Nanobody mutations at the interface with CutA

The target is divalent-cation tolerance protein CutA from Armatimonadota.

Target sequence: MLALYYLTFSQPDQAQAVAHDLLREKVAVCTNWFPITCAYLWEGAVQQESETVLIVKARAGVREQIEAIARRHIDYTHFVGEIPLASVNADFAGWLTRELGG

Starting nanobody, numbered sequentially: QVQLVESVGGLVQPGDSLRLSCAASGPTFEIYSTAWFRQVPGKEREFVSHISRRGITSYADSVEGRFTISRDSAKRTVYLQMNTLAPEDTAAYYCAAAFEKFPHYRRPKHYKSWGQGTLVTVSS

Predicted structure:
């Protein structure tokens, strides 16, 4: 089973460092990151800031491993979520299996 | 309450180095992170550097490679080593402490304790 993981970071270099670690350690086959606008509550008021999202394409069930790798680079509160995929195109799934060892 | 006191700054020449310190007193175990900001008259405070409780550091692009933030937990002091100073680094430097692990650590509004500020002047 495959999943996407949605992670938020304060800065893009943090997302990049985590992405490279995930690939090097063969937890993920592919990652994407991009800037977002985040609106949030702080002391009862709406605030708006820039963040970076990291999308991780990997096997389902590795959220804790991904979070642990992220914690090497940050220690603030951030979102780490698993999004199970109902299906993935066969070519991509095959590539992922080959690269991650089976 | 946590109180922060910066060291005395100074007047230096371009290319010189200067080390600032930020000594904390009170319940310092409540601090989740410490940051340096700087301010030029007429402008808003600008993020310089940040160090988390676990020692993870971050820097503004304009100072990365030249400035280093560090912490001596036994002395309850955070340092900013400023190398290769240039006239554009002239500012009042402030240390600040955050008491929550909030991701937007580059924004002054998330810091609850501030030092009085110390002036660093780099001659032109």
């Amino acid at each position: 089973m495959l999943a996407l993981y949605y992670l938020t970071f304060s800065q893009p270099d943090q997302a990049q460092a985590v992405a490279h670690d995930l690939l090097r350690e063969k937890v993920a086959v592919c990652t994407n990151w991009f800037p977002i606008t985040c609106a949030y509550l702080w002391e009862g008021a709406v605030q708006q800031e820039s963040e970076t999202v990291l999308i991780v394409k990997a096997r389902a069930g590795v959220r804790e491993q991904i979070e642990a790798i992220a914690r090497r680079h940050i220690d603030y509160t951030h979102f780490v979520g698993e999004i199970p995929l109902a299906s993935v195109n066969a070519d991509f799934a095959g590539w992922l299996t080959r690269e991650l060892g089976g | 309450q946590v109180q922060l006191v910066e060291s005395v700054g100074g007047l230096v020449q371009p290319g010189d180095s200067l080390r600032l310190s930020c000594a904390a007193s009170g319940p310092t175990f409540e601090i989740y992170s410490t940051a340096w900001f700087r301010q030029v008259p007429g402008k808003e405070r600008e993020f310089v550097s940040h160090i988390s409780r676990r020692g993870i550091t971050s820097y503004a692009d304009s100072v990365e490679g030249r400035f280093t933030i560090s912490r001596d937990s036994a002395k309850r002091t955070v340092y900013l080593q400023m190398n290769t100073l240039a006239p554009e680094d002239t500012a009042a430097y402030y240390c600040a402490a955050a008491f929550e692990k909030f991701p937007h650590y580059r924004r002054p509004k998330h810091y609850k304790s501030w030092g009085q500020g110390t002036l660093v002047t780099v001659s032109s």

All structures and binding effects here come from computation, not experiment.

How does p.Lys101Tyr + p.Lys112Ile compare with the starting template? In CDR3, Lys101 lies against CutA's Tyr76 and bonds through its backbone to Thr77, while Lys112 forms a salt bridge with CutA's Glu43.

Predicted binding is reduced. The backbone bonds survive, but the Tyr76 packing and the salt bridge disappear, and either loss could be responsible.

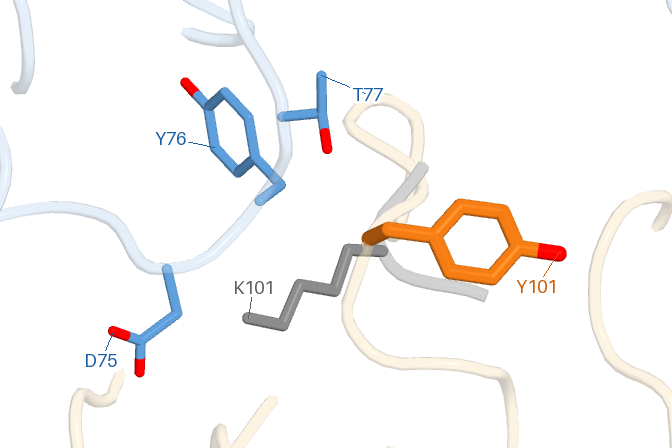
p.Lys101Tyr, with the old side chain gray, the new one orange, and CutA's Asp75, Tyr76 and Thr77 blue. Here and below, any dashes link polar atoms that lie close in one sampled model; a bond that most other predictions lack is treated as absent in the text.

What does p.Phe102Ile + p.Tyr105Leu + p.Arg106Ser do? Phe102 touches CutA's Tyr40 and Trp42, Tyr105 its Ser10, Gln14 and Tyr76, and Arg106 its Gln11.

The mutant scores far below the template. Ile102 and Ser106 hydrogen-bond to CutA's Thr77 and Glu49 respectively, and Leu105 keeps only Tyr76. Losing aromatic packing and the Gln14 hydrogen bond probably outweighs the gains.

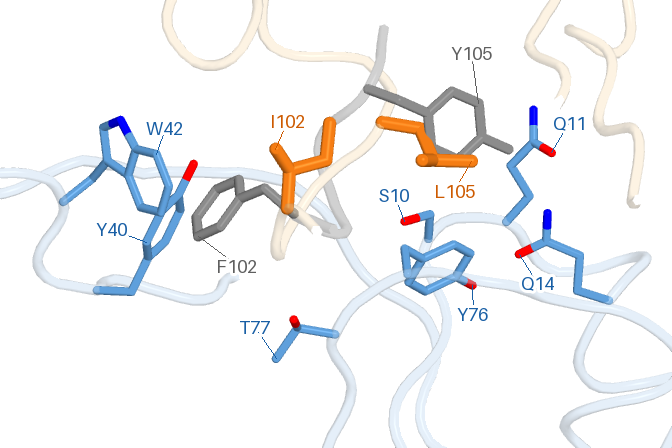
p.Phe102Ile + p.Tyr105Leu near CutA's Gln14, Tyr40, Trp42 and Tyr76.

Ser52, in CDR2, hydrogen-bonds to CutA's Asp75, Tyr105 bonds to its Gln14, and Arg107 pairs with its Glu49. What follows from p.Ser52His + p.Tyr105Lys + p.Arg107Lys?

Predicted binding is sharply reduced. The mutant cannot be placed reliably on CutA, so contacts offer no explanation.

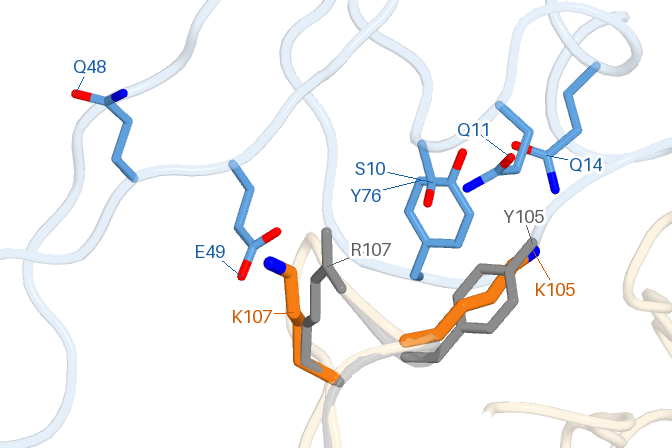
p.Tyr105Lys + p.Arg107Lys overlaid on the template's pose, near CutA's Gln14, Glu49 and Tyr76.

How does p.Ser52Asn + p.Arg106Lys fare, given Ser52's bond to CutA's Asp75 and Arg106's contact with its Gln11?

It is predicted to destabilize the complex greatly. Lys106 adds a hydrogen bond to Gln11, but Asn52 only grazes Asp75, and the nanobody's Arg54 and Ile56 lose contacts. The larger side chain may unsettle CDR2.

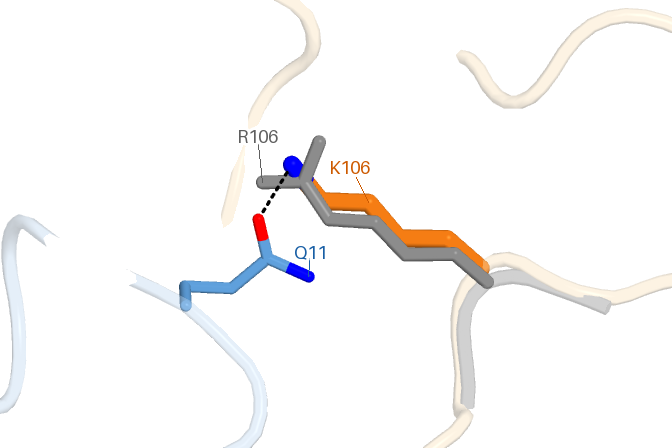
p.Arg106Lys beside CutA's Gln11.

Pro103 meets CutA's Ser10 and Tyr76, His104 its Tyr40, Glu49 and Glu51, and Arg106 its Gln11. What happens with p.Pro103Ile + p.His104Asn + p.Arg106Tyr?

This mutant is far inferior by the score. Its modelled placement is too uncertain to reveal why.

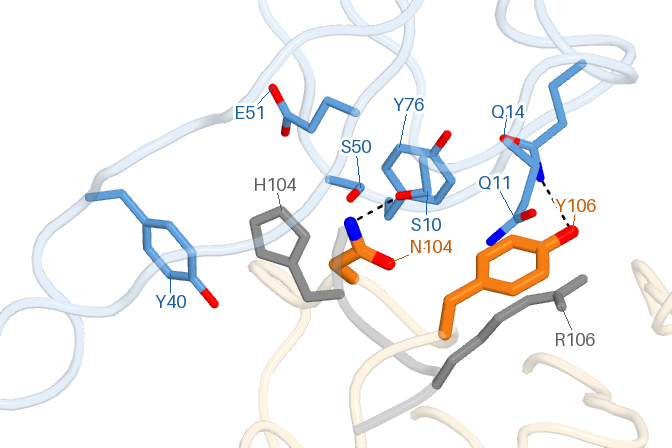
p.His104Asn + p.Arg106Tyr near CutA's Gln11, Tyr40 and Glu51.

What about p.Ser52Phe + p.Pro103Asp, where serine bonds to CutA's Asp75 and proline rests against its Tyr76?

The mutant scores below the template. Phe52 trades the hydrogen bond for packing against Asp75 and Tyr76. Asp103 keeps proline's contacts but approaches CutA's Glu51, which probably repels it.

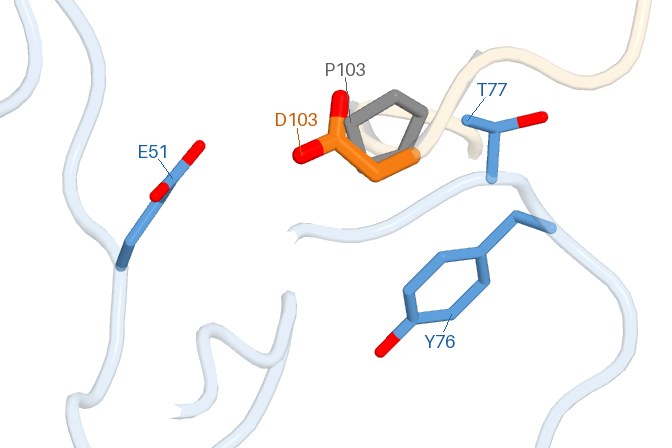
p.Pro103Asp beside CutA's Glu51, Tyr76 and Thr77.

Tyr105 bonds to CutA's Gln14, Arg106 touches its Gln11, and Lys109 engages its Gln47 and Glu49. How does p.Tyr105Phe + p.Arg106Tyr + p.Lys109Glu score?

It falls far below the template, with no dependable binding geometry. Removing positive charge and adding a carboxylate near Glu49 is a plausible but unconfirmed cause.

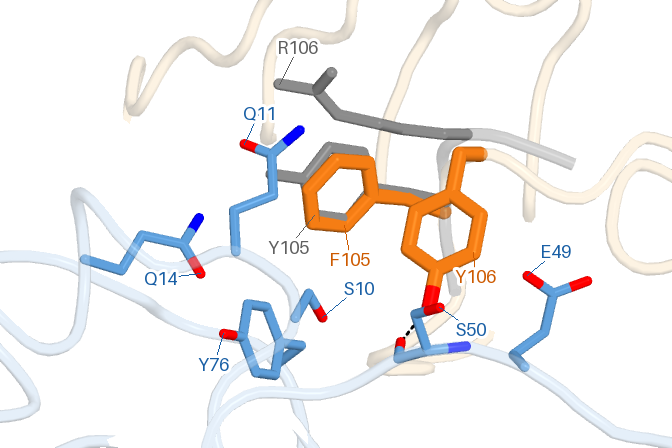
p.Tyr105Phe + p.Arg106Tyr near CutA's Gln11, Gln14 and Tyr76.

What is the effect of p.Lys101Arg + p.His104Phe? Lys101 contacts CutA's Tyr76 and Thr77, while His104 lies against its Tyr40 and Glu49 and hydrogen-bonds to its Glu51.

Predicted binding is improved, and this mutant becomes the template. Arg101 adds a bond to the backbone of CutA's Asp75, despite nearing its positive Arg71. Phe104 gives up the hydrogen bond but extends its packing to CutA's Cys38. Either mutation could supply the gain.

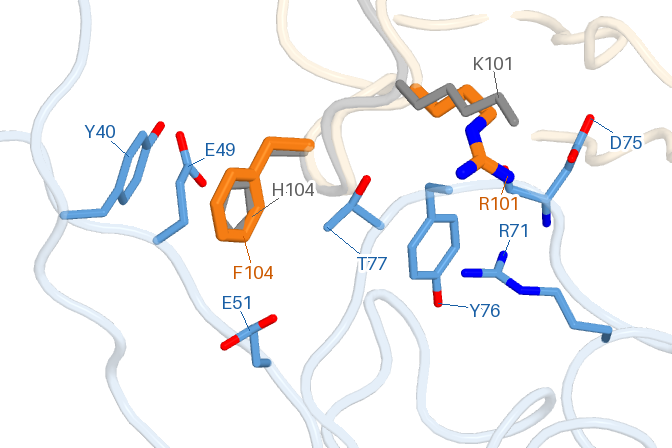
p.Lys101Arg + p.His104Phe near CutA's Tyr40, Glu51, Arg71 and Asp75.

With Tyr105 bonded to CutA's Gln14 and Arg107 paired with its Glu49, what does p.Tyr105Phe + p.Arg107Gly do?

It is predicted to destabilize the complex severely. Phe105 still touches CutA's Tyr76 but lacks the hydroxyl for Gln14, and Gly107 cannot form the salt bridge. Glycine may also loosen the loop.

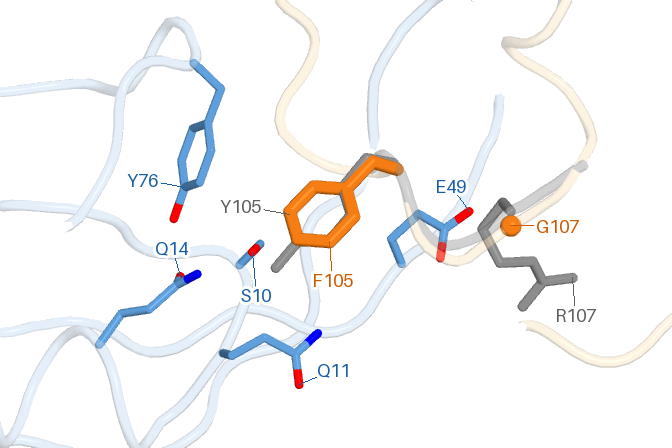
p.Tyr105Phe + p.Arg107Gly near CutA's Gln14, Glu49 and Tyr76.

Ser58, in CDR2, has no lasting target contact, while His110 packs against and hydrogen-bonds to CutA's Tyr40 and Trp42. How does p.Ser58Asp + p.His110Tyr fare?

Superior by the score, it becomes the template. Tyr110 touches both rings and bonds to CutA's Tyr40 and Glu49. That longer reach seems the likelier benefit, since Asp58 merely approaches CutA's similarly charged Asp13, but neither mutation is tested alone.

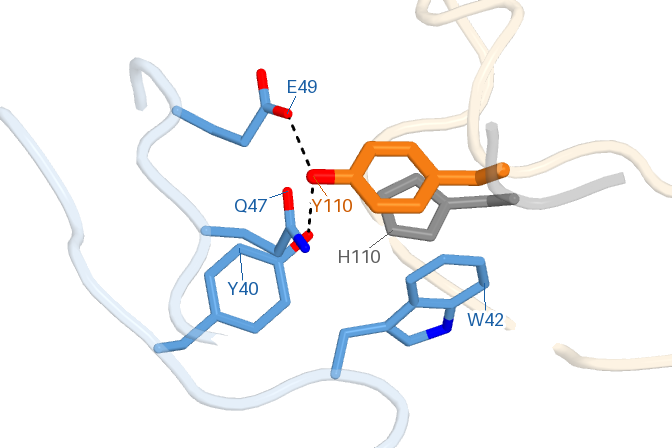
p.His110Tyr among CutA's Tyr40, Trp42, Gln47 and Glu49.

What comes of p.Phe99Asp + p.Pro103Arg? Phe99 has no regular target partner, and Pro103 contacts CutA's Ser10 and Tyr76.

Predicted binding is essentially unchanged, so the template stays. Arg103 gains a salt bridge with CutA's Glu51, perhaps offset by a hydrogen bond lost between the nanobody's Arg101 and CutA's Thr77.

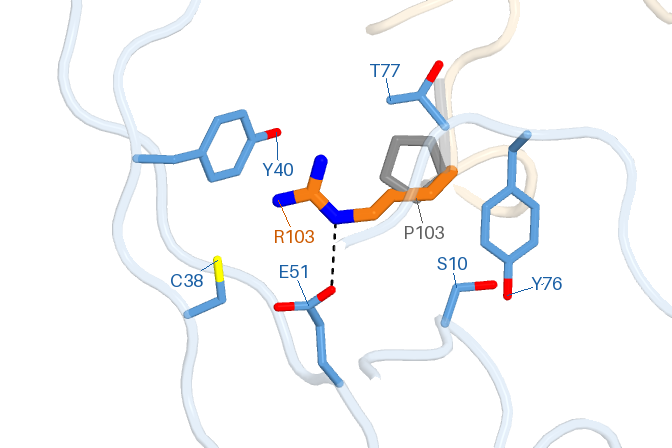
p.Pro103Arg near CutA's Ser10, Glu51 and Tyr76.

Phe104, Lys109 and Tyr110 all contact CutA's Glu49, and both rings touch its Tyr40. What does p.Phe104Asp + p.Lys109Asn + p.Tyr110Arg do?

Predicted binding is greatly reduced, and no trustworthy arrangement emerges. Replacing rings with charges may suit this partly aromatic surface poorly.

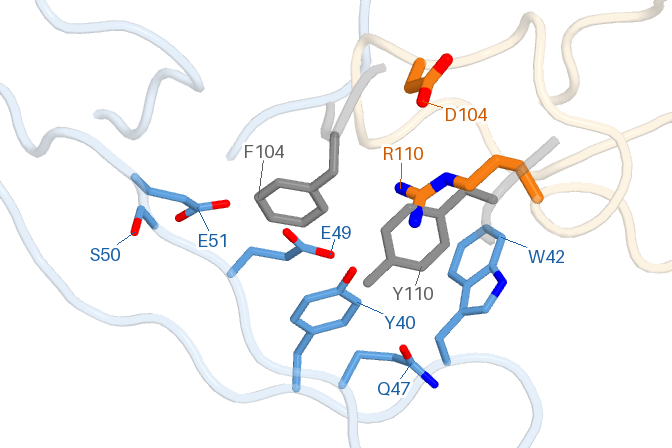
p.Phe104Asp + p.Tyr110Arg near CutA's Tyr40, Trp42, Glu49 and Glu51.

How does p.Arg101Leu + p.Tyr110Val compare? Arg101 now forms a salt bridge with CutA's Asp75, and Tyr110 spans its Tyr40, Trp42 and Glu49.

The mutant is inferior by the score. Leu101 touches Asp75 without pairing charges, and Val110 reaches only Trp42. Lost polar bonds and thinner packing probably contribute.

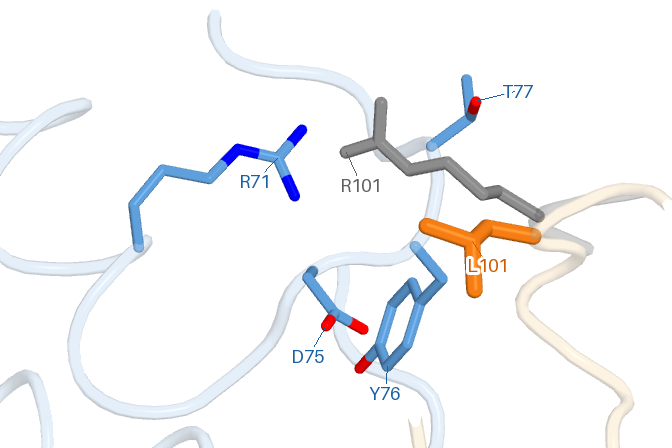
p.Arg101Leu beside CutA's Arg71, Asp75, Tyr76 and Thr77.

And p.Arg101Ile + p.Tyr110Trp, replacing the same partners of CutA's Asp75 and Glu49?

It scores below the template. Ile101 retains only a backbone bond to CutA's Thr77. Trp110 covers CutA's Tyr40, Trp42 and Gln47 without hydrogen bonds, suggesting that bulk may not substitute for tyrosine's hydroxyl.

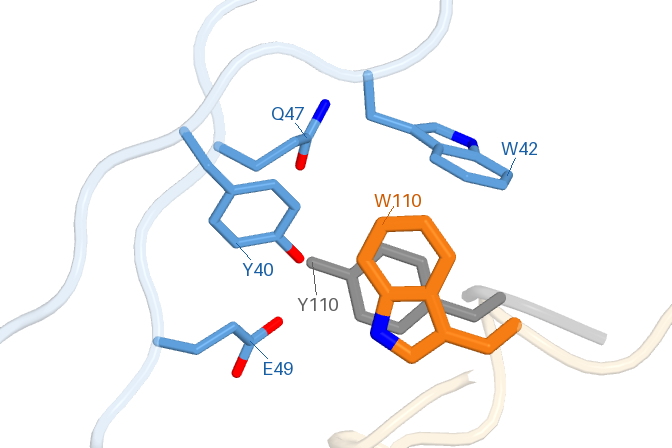
p.Tyr110Trp among CutA's Tyr40, Trp42, Gln47 and Glu49.

In this template, Phe102 only brushes CutA's Tyr76, while Tyr105 packs there and bonds to CutA's Gln14. What follows from p.Phe102Ala + p.Tyr105His?

Predicted binding is much reduced. Ala102 makes no lasting contact, and His105 just skims CutA's Ser10 and Gln14. The nanobody's Arg54 and Arg101 also lose hydrogen bonds, so the rings may help seat both loops.

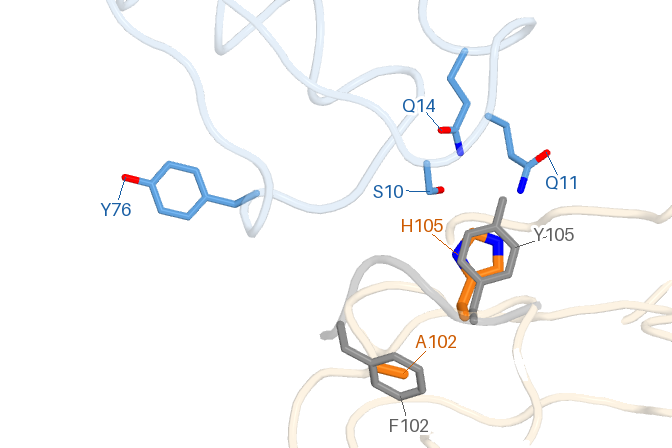
p.Phe102Ala + p.Tyr105His near CutA's Ser10, Gln14 and Tyr76.

What happens with p.Pro103Ala + p.Arg106Gly, where proline meets CutA's Ser10 and Tyr76 and arginine its Gln11?

The mutant scores far below the template, and its position on CutA is unresolved. A more flexible CDR3 is one possible reason.

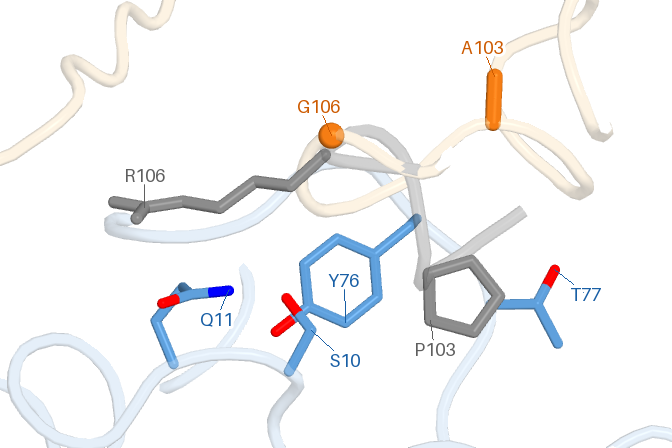
p.Pro103Ala + p.Arg106Gly overlaid on the template's pose, near CutA's Ser10, Gln11 and Tyr76.

Ala98 and Phe99 lack consistent target contacts, while Pro103 touches CutA's Ser10 and Tyr76. How does p.Ala98Ile + p.Phe99Asp + p.Pro103Arg fare?

It scores above the template and replaces it. Arg103 again pairs with CutA's Glu51. Because the other two mutations were neutral together, p.Ala98Ile appears to make the difference in this background. Ile98 has no steady target partner, so its effect may come through loop shape.

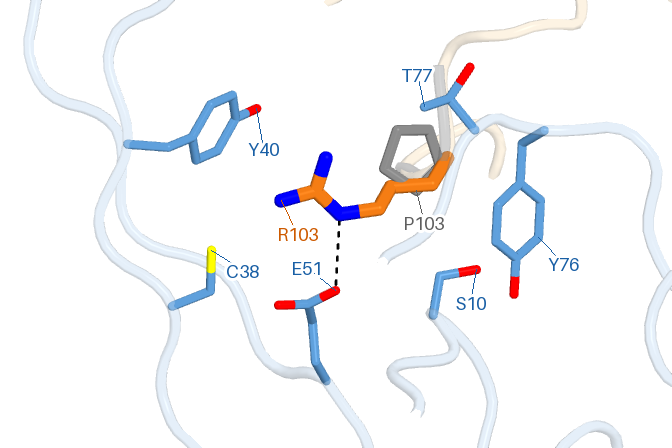
p.Pro103Arg beside CutA's Ser10, Glu51 and Tyr76.

What does p.Phe102Leu + p.Arg107Tyr do? Here Phe102 rests against CutA's Tyr40 and Trp42, and Arg107 pairs with its Glu49.

The pair is predicted to destabilize the complex. Leu102 scarcely reaches CutA's Trp42 and Tyr76, and Tyr107 touches Glu49 without a salt bridge. Either loss could explain the drop.

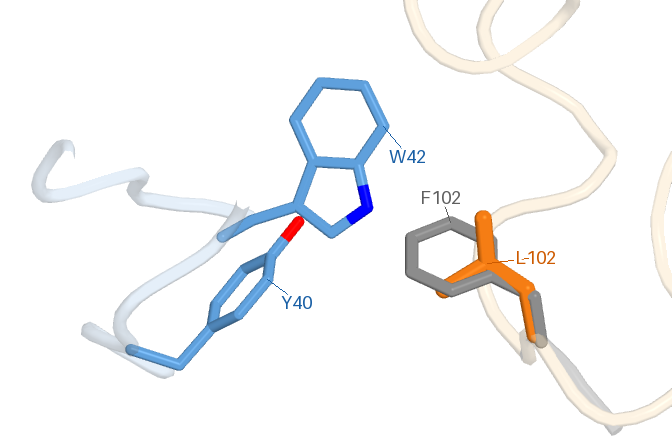
p.Phe102Leu beside CutA's Tyr40 and Trp42.

The best design carries p.Ser58Asp + p.Ala98Ile + p.Phe99Asp + p.Lys101Arg + p.Pro103Arg + p.His104Phe + p.His110Tyr. It scores far above the starting nanobody, with a confidently modelled interface.

Final sequence: QVQLVESVGGLVQPGDSLRLSCAASGPTFEIYSTAWFRQVPGKEREFVSHISRRGITDYADSVEGRFTISRDSAKRTVYLQMNTLAPEDTAAYYCAAIDERFRFYRRPKYYKSWGQGTLVTVSS

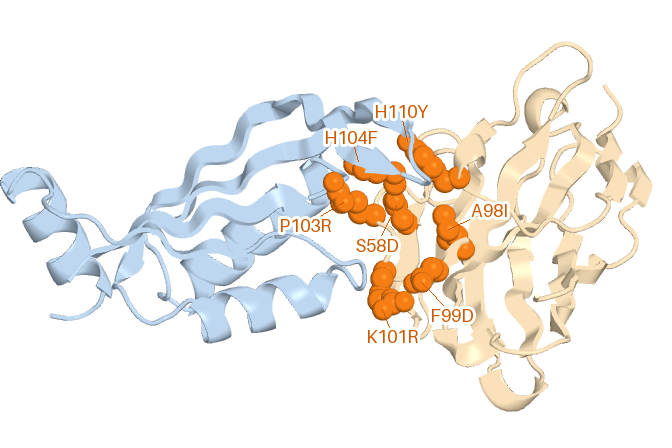
The final complex, with CutA pale blue, the nanobody pale orange and mutated side chains as orange spheres.

Against CutA, the predictions favor a CDR3 that combines aromatic rings with positive charges, although mutations made together leave individual contributions uncertain. Phe102, Phe104 and Tyr110 cover the surface around CutA's Tyr40 and Trp42, while Tyr105 and Tyr110 offer hydroxyls to its Gln14 and Glu49 respectively. Arg103 pairs with CutA's Glu51, Arg107 and Lys109 with its Glu49, and Lys112 with its Glu43. The favored design also keeps Arg101's backbone bond to CutA's Thr77, Arg106 against its Gln11, a small polar Ser52 beside its Asp75, and Ile98 as possible loop support.

The predictions disfavor combinations that enlarge nanobody residue 52, strip the interface rings or their hydroxyls, introduce glycine into CDR3, or put acidic side chains beside CutA's Glu49 and Glu51.